Side-chain replacements in a nanobody designed against antibiotic biosynthesis monooxygenase

The starting design is a 121-residue nanobody modelled against antibiotic biosynthesis monooxygenase, a bacterial protein. Its framework rests on a target helix, while its CDR3 loop runs along the following strand and loop. All structures and binding effects described here are computed predictions rather than measurements.

Target sequence: MVARVWHGWTTLANADAYERLLREEVFPEIAAKGVAGYRGIYLLRRPPGTAEVEFVTVMWFDTWDAVRQFAGEDYERAYVPPKAQALLARYDTRSQHYEVRERLAY

Starting design: EVQLLESGGGEVQPGGSLRLSCAASGFTFSGDYTSWYRQAPGKQREWVSTIYSNGNIDYAESVKGRFTISRDNAKNTLYLQMSSLRAEDTAVYYCAAFVRSRNRRTLRPYWGQGTLVTVKP

Predicted structure:
Amino acid sequence: MVARVWHGWTTLANADAYERLLREEVFPEIAAKGVAGYRGIYLLRRPPGTAEVEFVTVMWFDTWDAVRQFAGEDYERAYVPPKAQALLARYDTRSQHYEVRERLAY
Amino acid sequence: EVQLLESGGGEVQPGGSLRLSCAASGFTFSGDYTSWYRQAPGKQREWVSTIYSNGNIDYAESVKGRFTISRDNAKNTLYLQMSSLRAEDTAVYYCAAFVRSRNRRTLRPYWGQGTLVTVKP
Repeated sequence: MVARVWHGWTTLANADAYERLLREEVFPEIAAKGVAGYRGIYLLRRPPGTAEVEFVTVMWFDTWDAVRQFAGEDYERAYVPPKAQALLARYDTRSQHYEVRERLAY
Repeated sequence: EVQLLESGGGEVQPGGSLRLSCAASGFTFSGDYTSWYRQAPGKQREWVSTIYSNGNIDYAESVKGRFTISRDNAKNTLYLQMSSLRAEDTAVYYCAAFVRSRNRRTLRPYWGQGTLVTVKP
């Protein structure tokens, strides 16, 4: 299992609109691609401590092949649609990828 | 401080043409890409076109064949040539520059104040 991690920041004013855009348009569009081995996504939002609000997305894939099907051969290149670019104050140009070694539920 | 200033908006009849300009200061248009967006009254900001640092260009389907994005690196200016204008093109047009951080890890968008384009019936 592979985790794909990405970071983006909005202004305080744009944070709620960005979260809605992700939930209502971006995540459904990604799911509709039907990538075999794509398992889901977490959207994380950090409480503000400054003028910016930090978001993290963590996507889960069964295999590296599934990641390449989603992102292409240069799979670290971030997927940031133009509507998201309009709301972000800054964001990762590349996503970080990790093999999942341990998962414990308590 | 990065600043972008749009100009060239105005009123035009359907089928007419306008050329928008975006003058930049505090950076050069050598970032990953620069774009035009627009916002009609009561609507969300909509992407129009992007020109990348390597010269590649993308357009929204709604403007393909009618709009041409370009830049003049010597004048540090982004352009949008609009032709065959329609009532639905009425909007405030914004230019955007996407500037890489020093470590190239993140991009930061910068926006102009906008220029109004009105296409009269």

Residues are numbered sequentially along each chain. Binder Y37, W47 and W111 together cover target P82 and A86 on the helix, and binder Y33 and F98 lie against target Q85. In CDR3, R105 and L107 form backbone-to-backbone hydrogen bonds with target T93 and Y91, respectively. Each mutant is made from and compared with the incumbent, the best design so far.

The first mutant changes R to Q at binder position 100, where the arginine only grazes target T93. This replacement is expected to leave affinity about the same, and the starting design stays the incumbent. Glutamine makes equally marginal contact, suggesting that the charge contributes little.

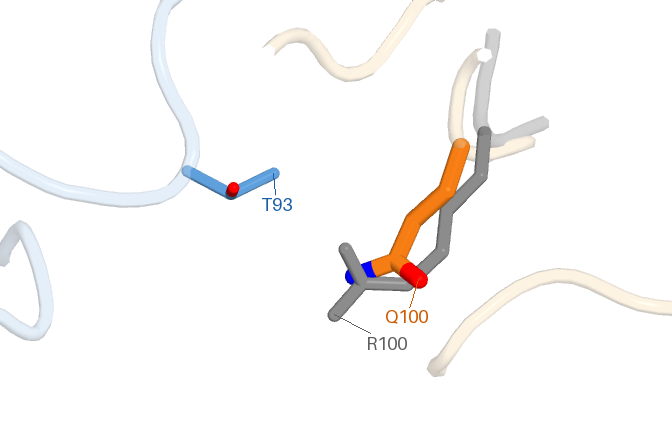
R to Q at position 100 near target T93, with the old side chain gray, the new one orange and the target blue. Throughout, dashed lines are the polar contacts of just the one model drawn; the text counts only contacts that most of the models share.

Binder R108 forms a salt bridge with target E52 and rests against the like-charged target R90. With R to Q at position 108, predicted affinity is greatly diminished. No reliable pose emerges, but a neutral amide cannot keep the salt bridge, which may explain part of the loss.

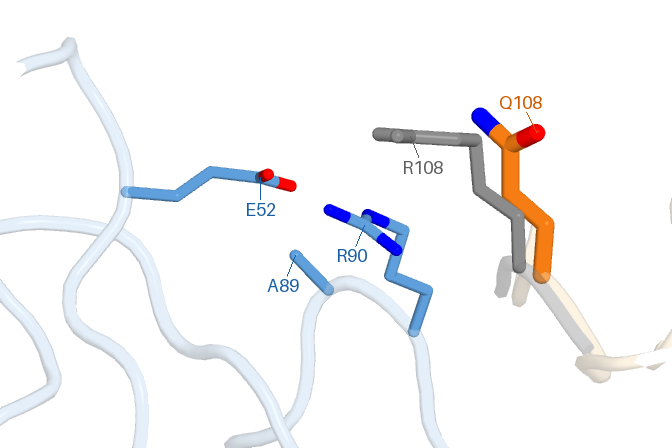
R to Q at position 108, with target E52, A89 and R90.

R to N at position 108 replaces the same arginine beside target E52 and R90. The computed outcome is a large loss of binding. The complex is uncertain, though asparagine is uncharged and probably too short to reproduce either contact.

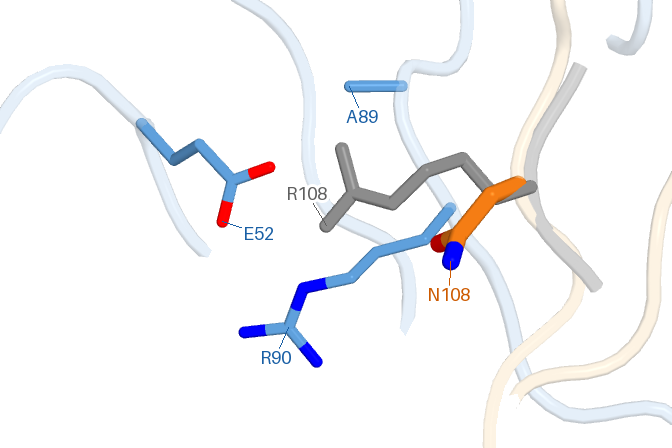
R to N at position 108, laid onto the incumbent's pose, with target E52, A89 and R90.

Besides its backbone pairing, binder L107 lies across target Y91 and T93. For L to Q at position 107, we would expect weaker binding than the incumbent's. The mutant cannot be placed with confidence; glutamine may give up nonpolar contact without gaining a strong enough polar interaction in return.

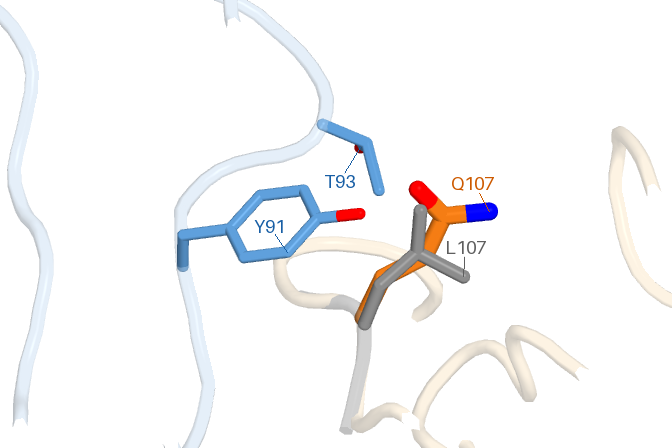
L to Q at position 107, with target Y91 and T93.

Binder D32, in CDR1, has no persistent contact with the target. If we introduce D to Y at position 32, the prediction is much looser binding. No dependable pose results, and the aspartate's contacts do not explain the loss.

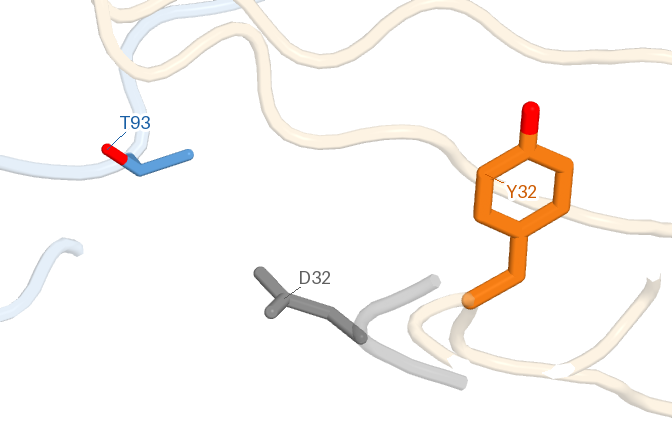
D to Y at position 32, laid onto the incumbent's pose, with target T93.

Binder T106 touches target Y91 and sits between the two backbone-paired residues. T to L at position 106 is predicted to weaken binding sharply. The geometry is unresolved, but the longer leucine may fit poorly where the chains run so close.

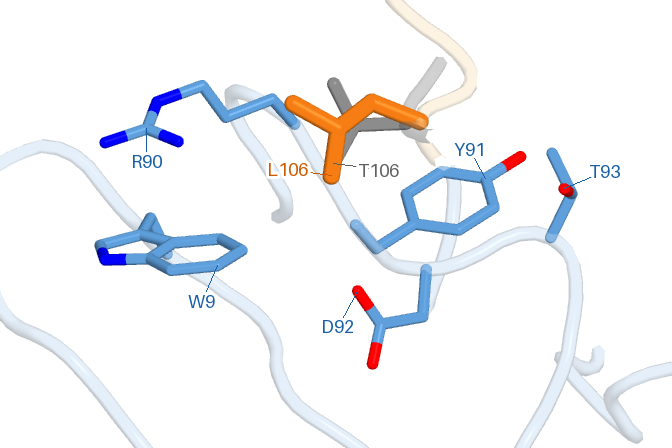
T to L at position 106, with target W9 and R90 through T93.

T to P at position 106 removes the same threonine from beside target Y91. It is expected to lower affinity greatly, and yields no convincing pose. Proline restricts the backbone and, like leucine, lacks the hydroxyl and β-branching of threonine, which may help hold this segment extended.

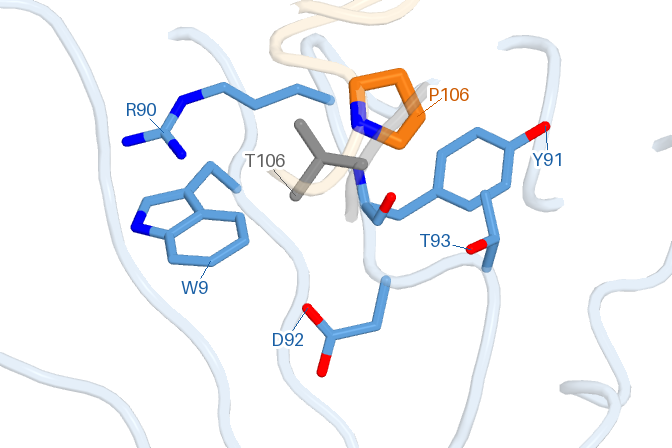
T to P at position 106, laid onto the incumbent's pose, with target W9 and R90 through T93.

D to R at position 32 reverses the charge of a binder residue with no steady target partner. Predicted affinity falls far below the incumbent's, and the placement is uncertain. Since tyrosine also fares badly, the small, acidic aspartate may support the binder's own loop conformation.

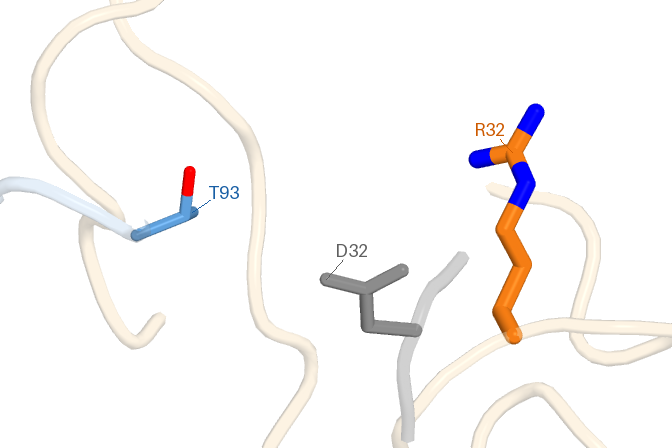
D to R at position 32, laid onto the incumbent's pose, with target T93.

Binder P109 sits against A89 on the target strand. The modelled outcome of P to F at position 109 is a large loss of binding. Without a trustworthy structure, both crowding by the phenyl ring and loss of proline's rigidity remain plausible causes.

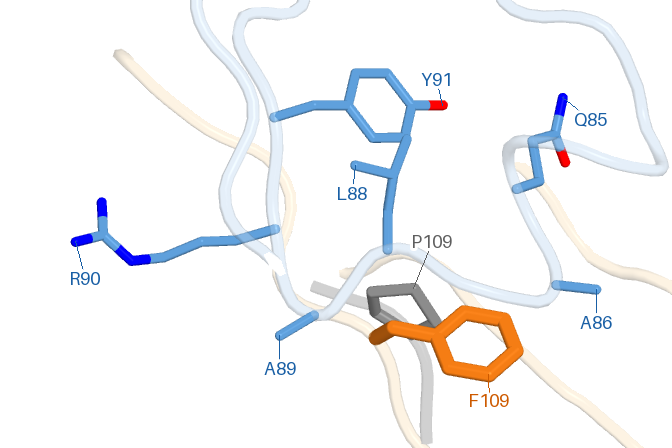
P to F at position 109, with target Q85, A86 and L88 through Y91.

R to K at position 108 keeps a positive binder residue beside target E52 and R90. We would expect this mutant to bind more weakly than the incumbent. Its contacts are unresolved, but the penalty is smaller than for glutamine or asparagine, suggesting that charge helps and that arginine's reach or flat guanidinium group adds something more.

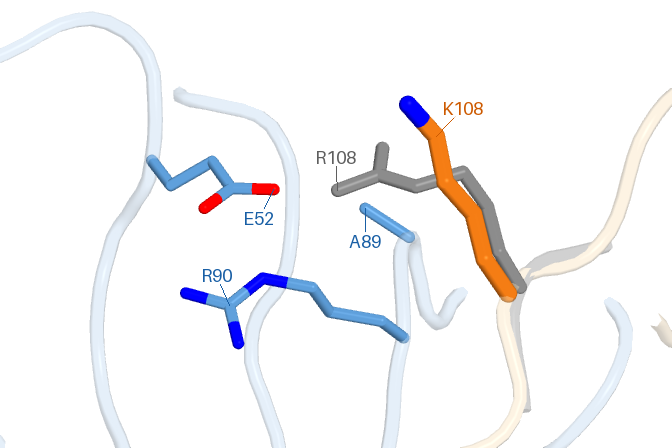
R to K at position 108, with target E52, A89 and R90.

Binder Y33 leans on target Q85 and hydrogen-bonds to target Y91. Introducing Y to N at position 33 gives looser predicted binding. No clear pose is found; asparagine can form hydrogen bonds, but probably lacks the reach and surface of the tyrosine.

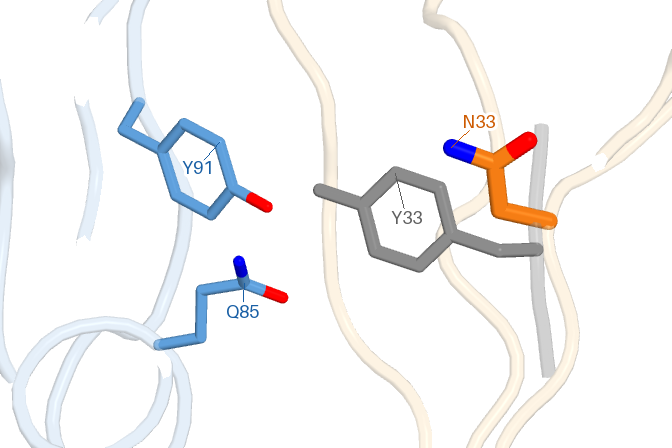
Y to N at position 33, with target Q85 and Y91.

Binder R105 holds target T93 through backbone hydrogen bonds. R to H at position 105 is predicted to weaken binding greatly. The mutant has no well-defined pose, and since histidine offers the same backbone groups, those bonds alone do not explain the result.

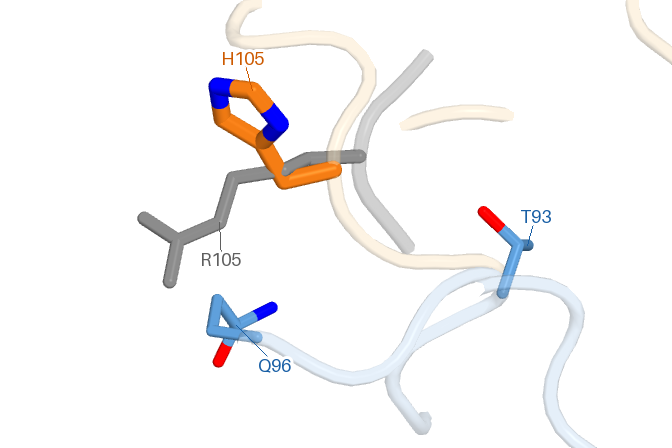
R to H at position 105, with target T93 and Q96.

L to E at position 107 puts a carboxylate where the binder's leucine meets target Y91 and T93. This replacement is expected to raise affinity greatly, and the mutant becomes the incumbent. Glutamate keeps the backbone pairing and both packing contacts and adds a hydrogen bond to target Y91, while binder Y33 loses its own bond to that residue. Because the similarly shaped glutamine is unfavorable, the gain plausibly depends on charge, a carboxylate being the stronger hydrogen-bond acceptor.

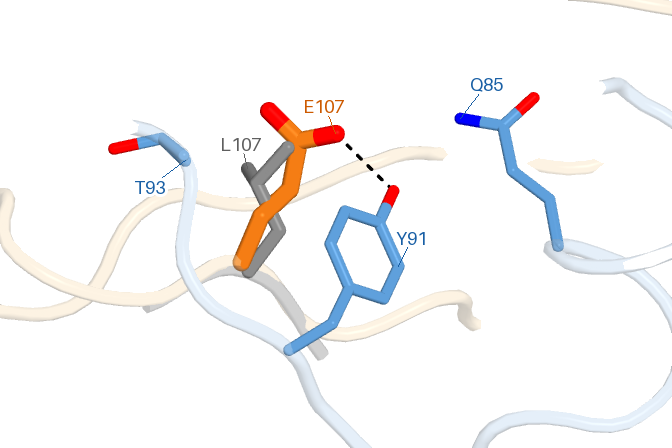
L to E at position 107, with target Q85, Y91 and T93.

With E107 carried forward, F to W at position 98 enlarges the binder ring that rests on target Q85. Predicted affinity is greatly diminished. Tryptophan instead contacts target A78, V80, Y91 and T93, and the interface shifts: binder D32 forms a salt bridge with target R77, binder Y33 bonds to the backbone of target V80, and binder W47 meets target K83. These gains apparently fail to compensate for binder E107 losing its added hydrogen bond and packing with target Y91, and binder W111 leaving target A86.

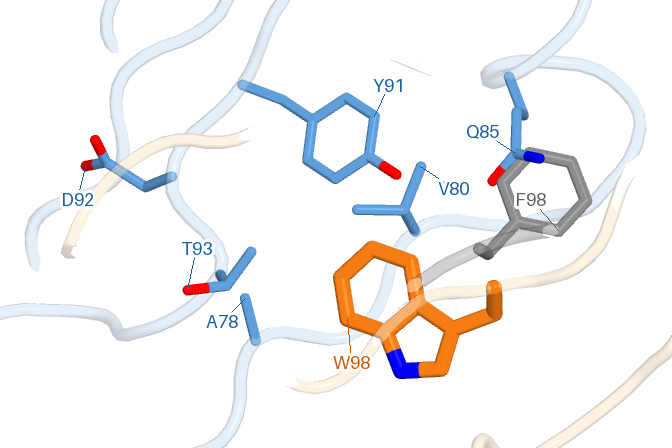
F to W at position 98, with the incumbent laid onto the new pose near target A78, V80, Q85, Y91 and T93.

In the incumbent, binder Y33 hydrogen-bonds to target Q85. The computed outcome of Y to F at position 33 is a large loss of binding. Although the pose is uncertain, only the hydroxyl has been removed. Taken with the asparagine mutant, this suggests a need for a polar group held at the end of a long side chain.

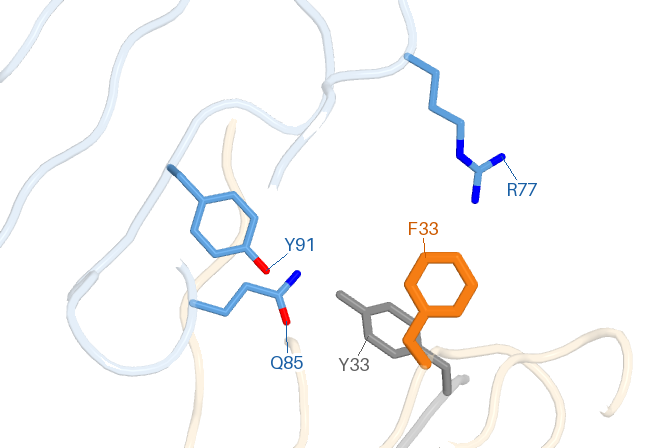
Y to F at position 33, with target R77, Q85 and Y91.

Binder N103, in CDR3, makes no lasting target contact. For N to D at position 103, we would expect stronger binding, and this mutant, which also carries E107, becomes the incumbent. Aspartate finds no steady target partner either, so contacts do not explain the gain. Its charge might stabilize the arginine-rich loop around it.

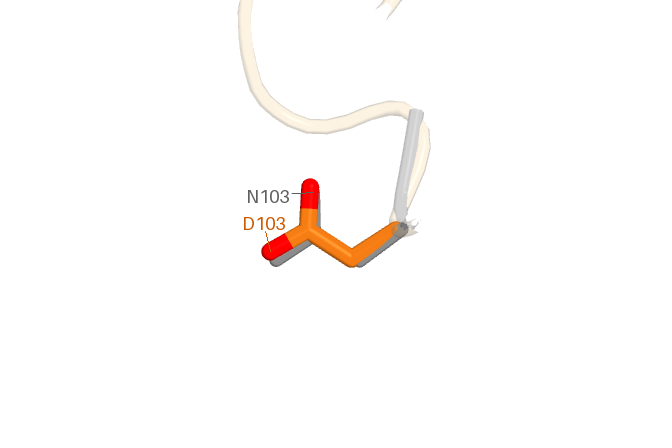
N to D at position 103, with no target residue close enough to be drawn.

F to Y at position 98 adds a hydroxyl to the binder ring lying against target Q85. The prediction is much looser binding than the new incumbent's. No reliable arrangement emerges, but the site may lack room or a partner for the hydroxyl.

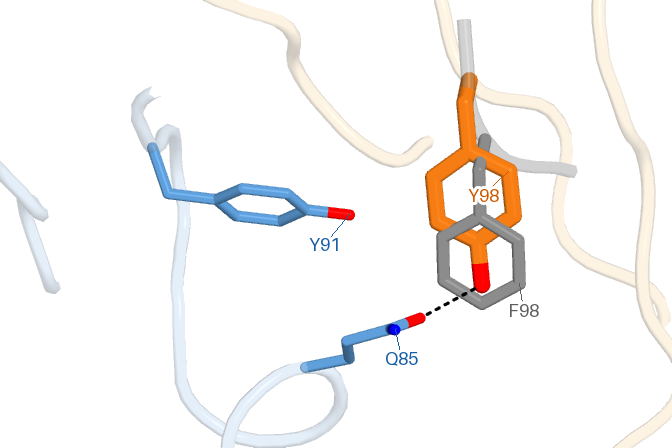
F to Y at position 98, with target Q85 and Y91.

F to L at position 98 exchanges that ring beside target Q85 for a smaller aliphatic group. It is predicted to weaken binding severely. The new contacts cannot be assigned, but hydrophobicity alone appears insufficient.

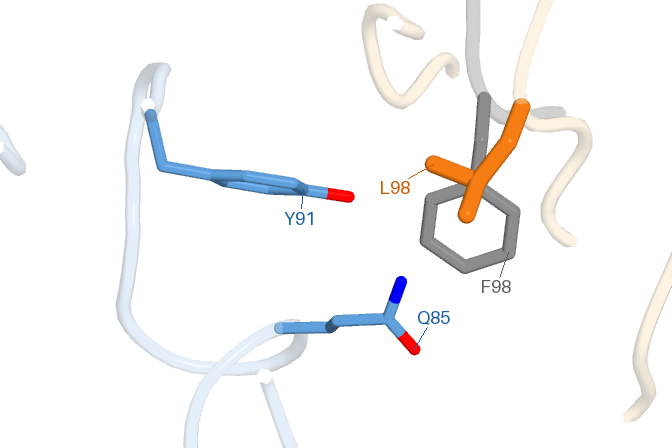
F to L at position 98, laid onto the incumbent's pose, with target Q85 and Y91.

F to I at position 98 offers target Q85 a β-branched side chain in place of the ring. This replacement is expected to lower affinity greatly. Isoleucine only brushes target Q85 and Y91, suggesting that it underfills a space suited to phenylalanine.

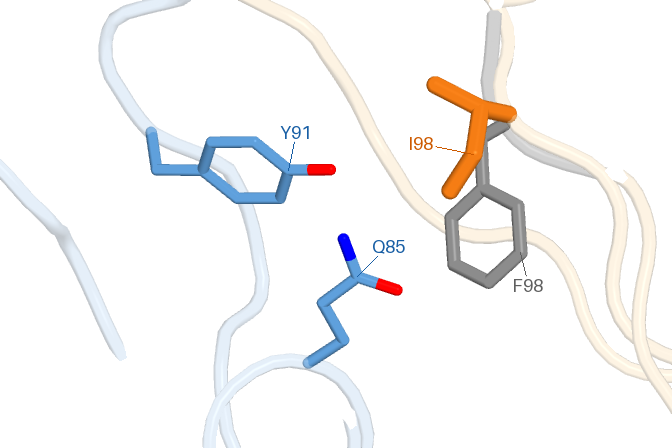
F to I at position 98, with target Q85 and Y91.

The best design overall combines L to E at position 107 with N to D at position 103. Its predicted binding is far better than the starting design's, and its interface is modelled with moderate confidence.

Final design: EVQLLESGGGEVQPGGSLRLSCAASGFTFSGDYTSWYRQAPGKQREWVSTIYSNGNIDYAESVKGRFTISRDNAKNTLYLQMSSLRAEDTAVYYCAAFVRSRDRRTERPYWGQGTLVTVKP

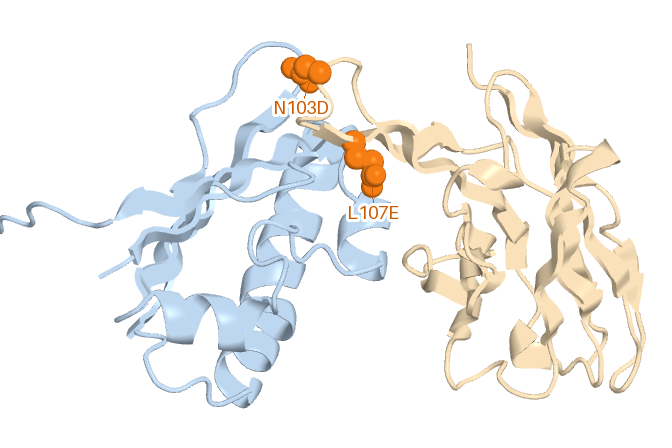
The final complex, with the target pale blue, the binder pale orange and the replaced side chains, D103 and E107, as orange spheres.

Against this target, the predictions favor a binder that covers the helix at P82 and A86 with aromatic residues and pairs its CDR3 backbone with target Y91 and T93. Binder Y37, W47 and W111 supply that cover, although none is varied here. Along CDR3, the preferred residues are glutamate at 107 to hydrogen-bond with target Y91, aspartate at 103 away from direct contact, and the original R105, T106, R108 and P109. In the final model, binder P109 lies against target Y91, and binder R108 still rests on target R90 but lacks the salt bridge to target E52, so that bridge may not be essential.

Facing target Q85, the predictions favor tyrosine with its hydroxyl at binder position 33 and a plain phenyl ring at 98, where larger, more polar and aliphatic side chains all fare much worse. They also argue against bulky replacements for binder D32, leucine or proline at 106, and neutral amides at 107 or 108.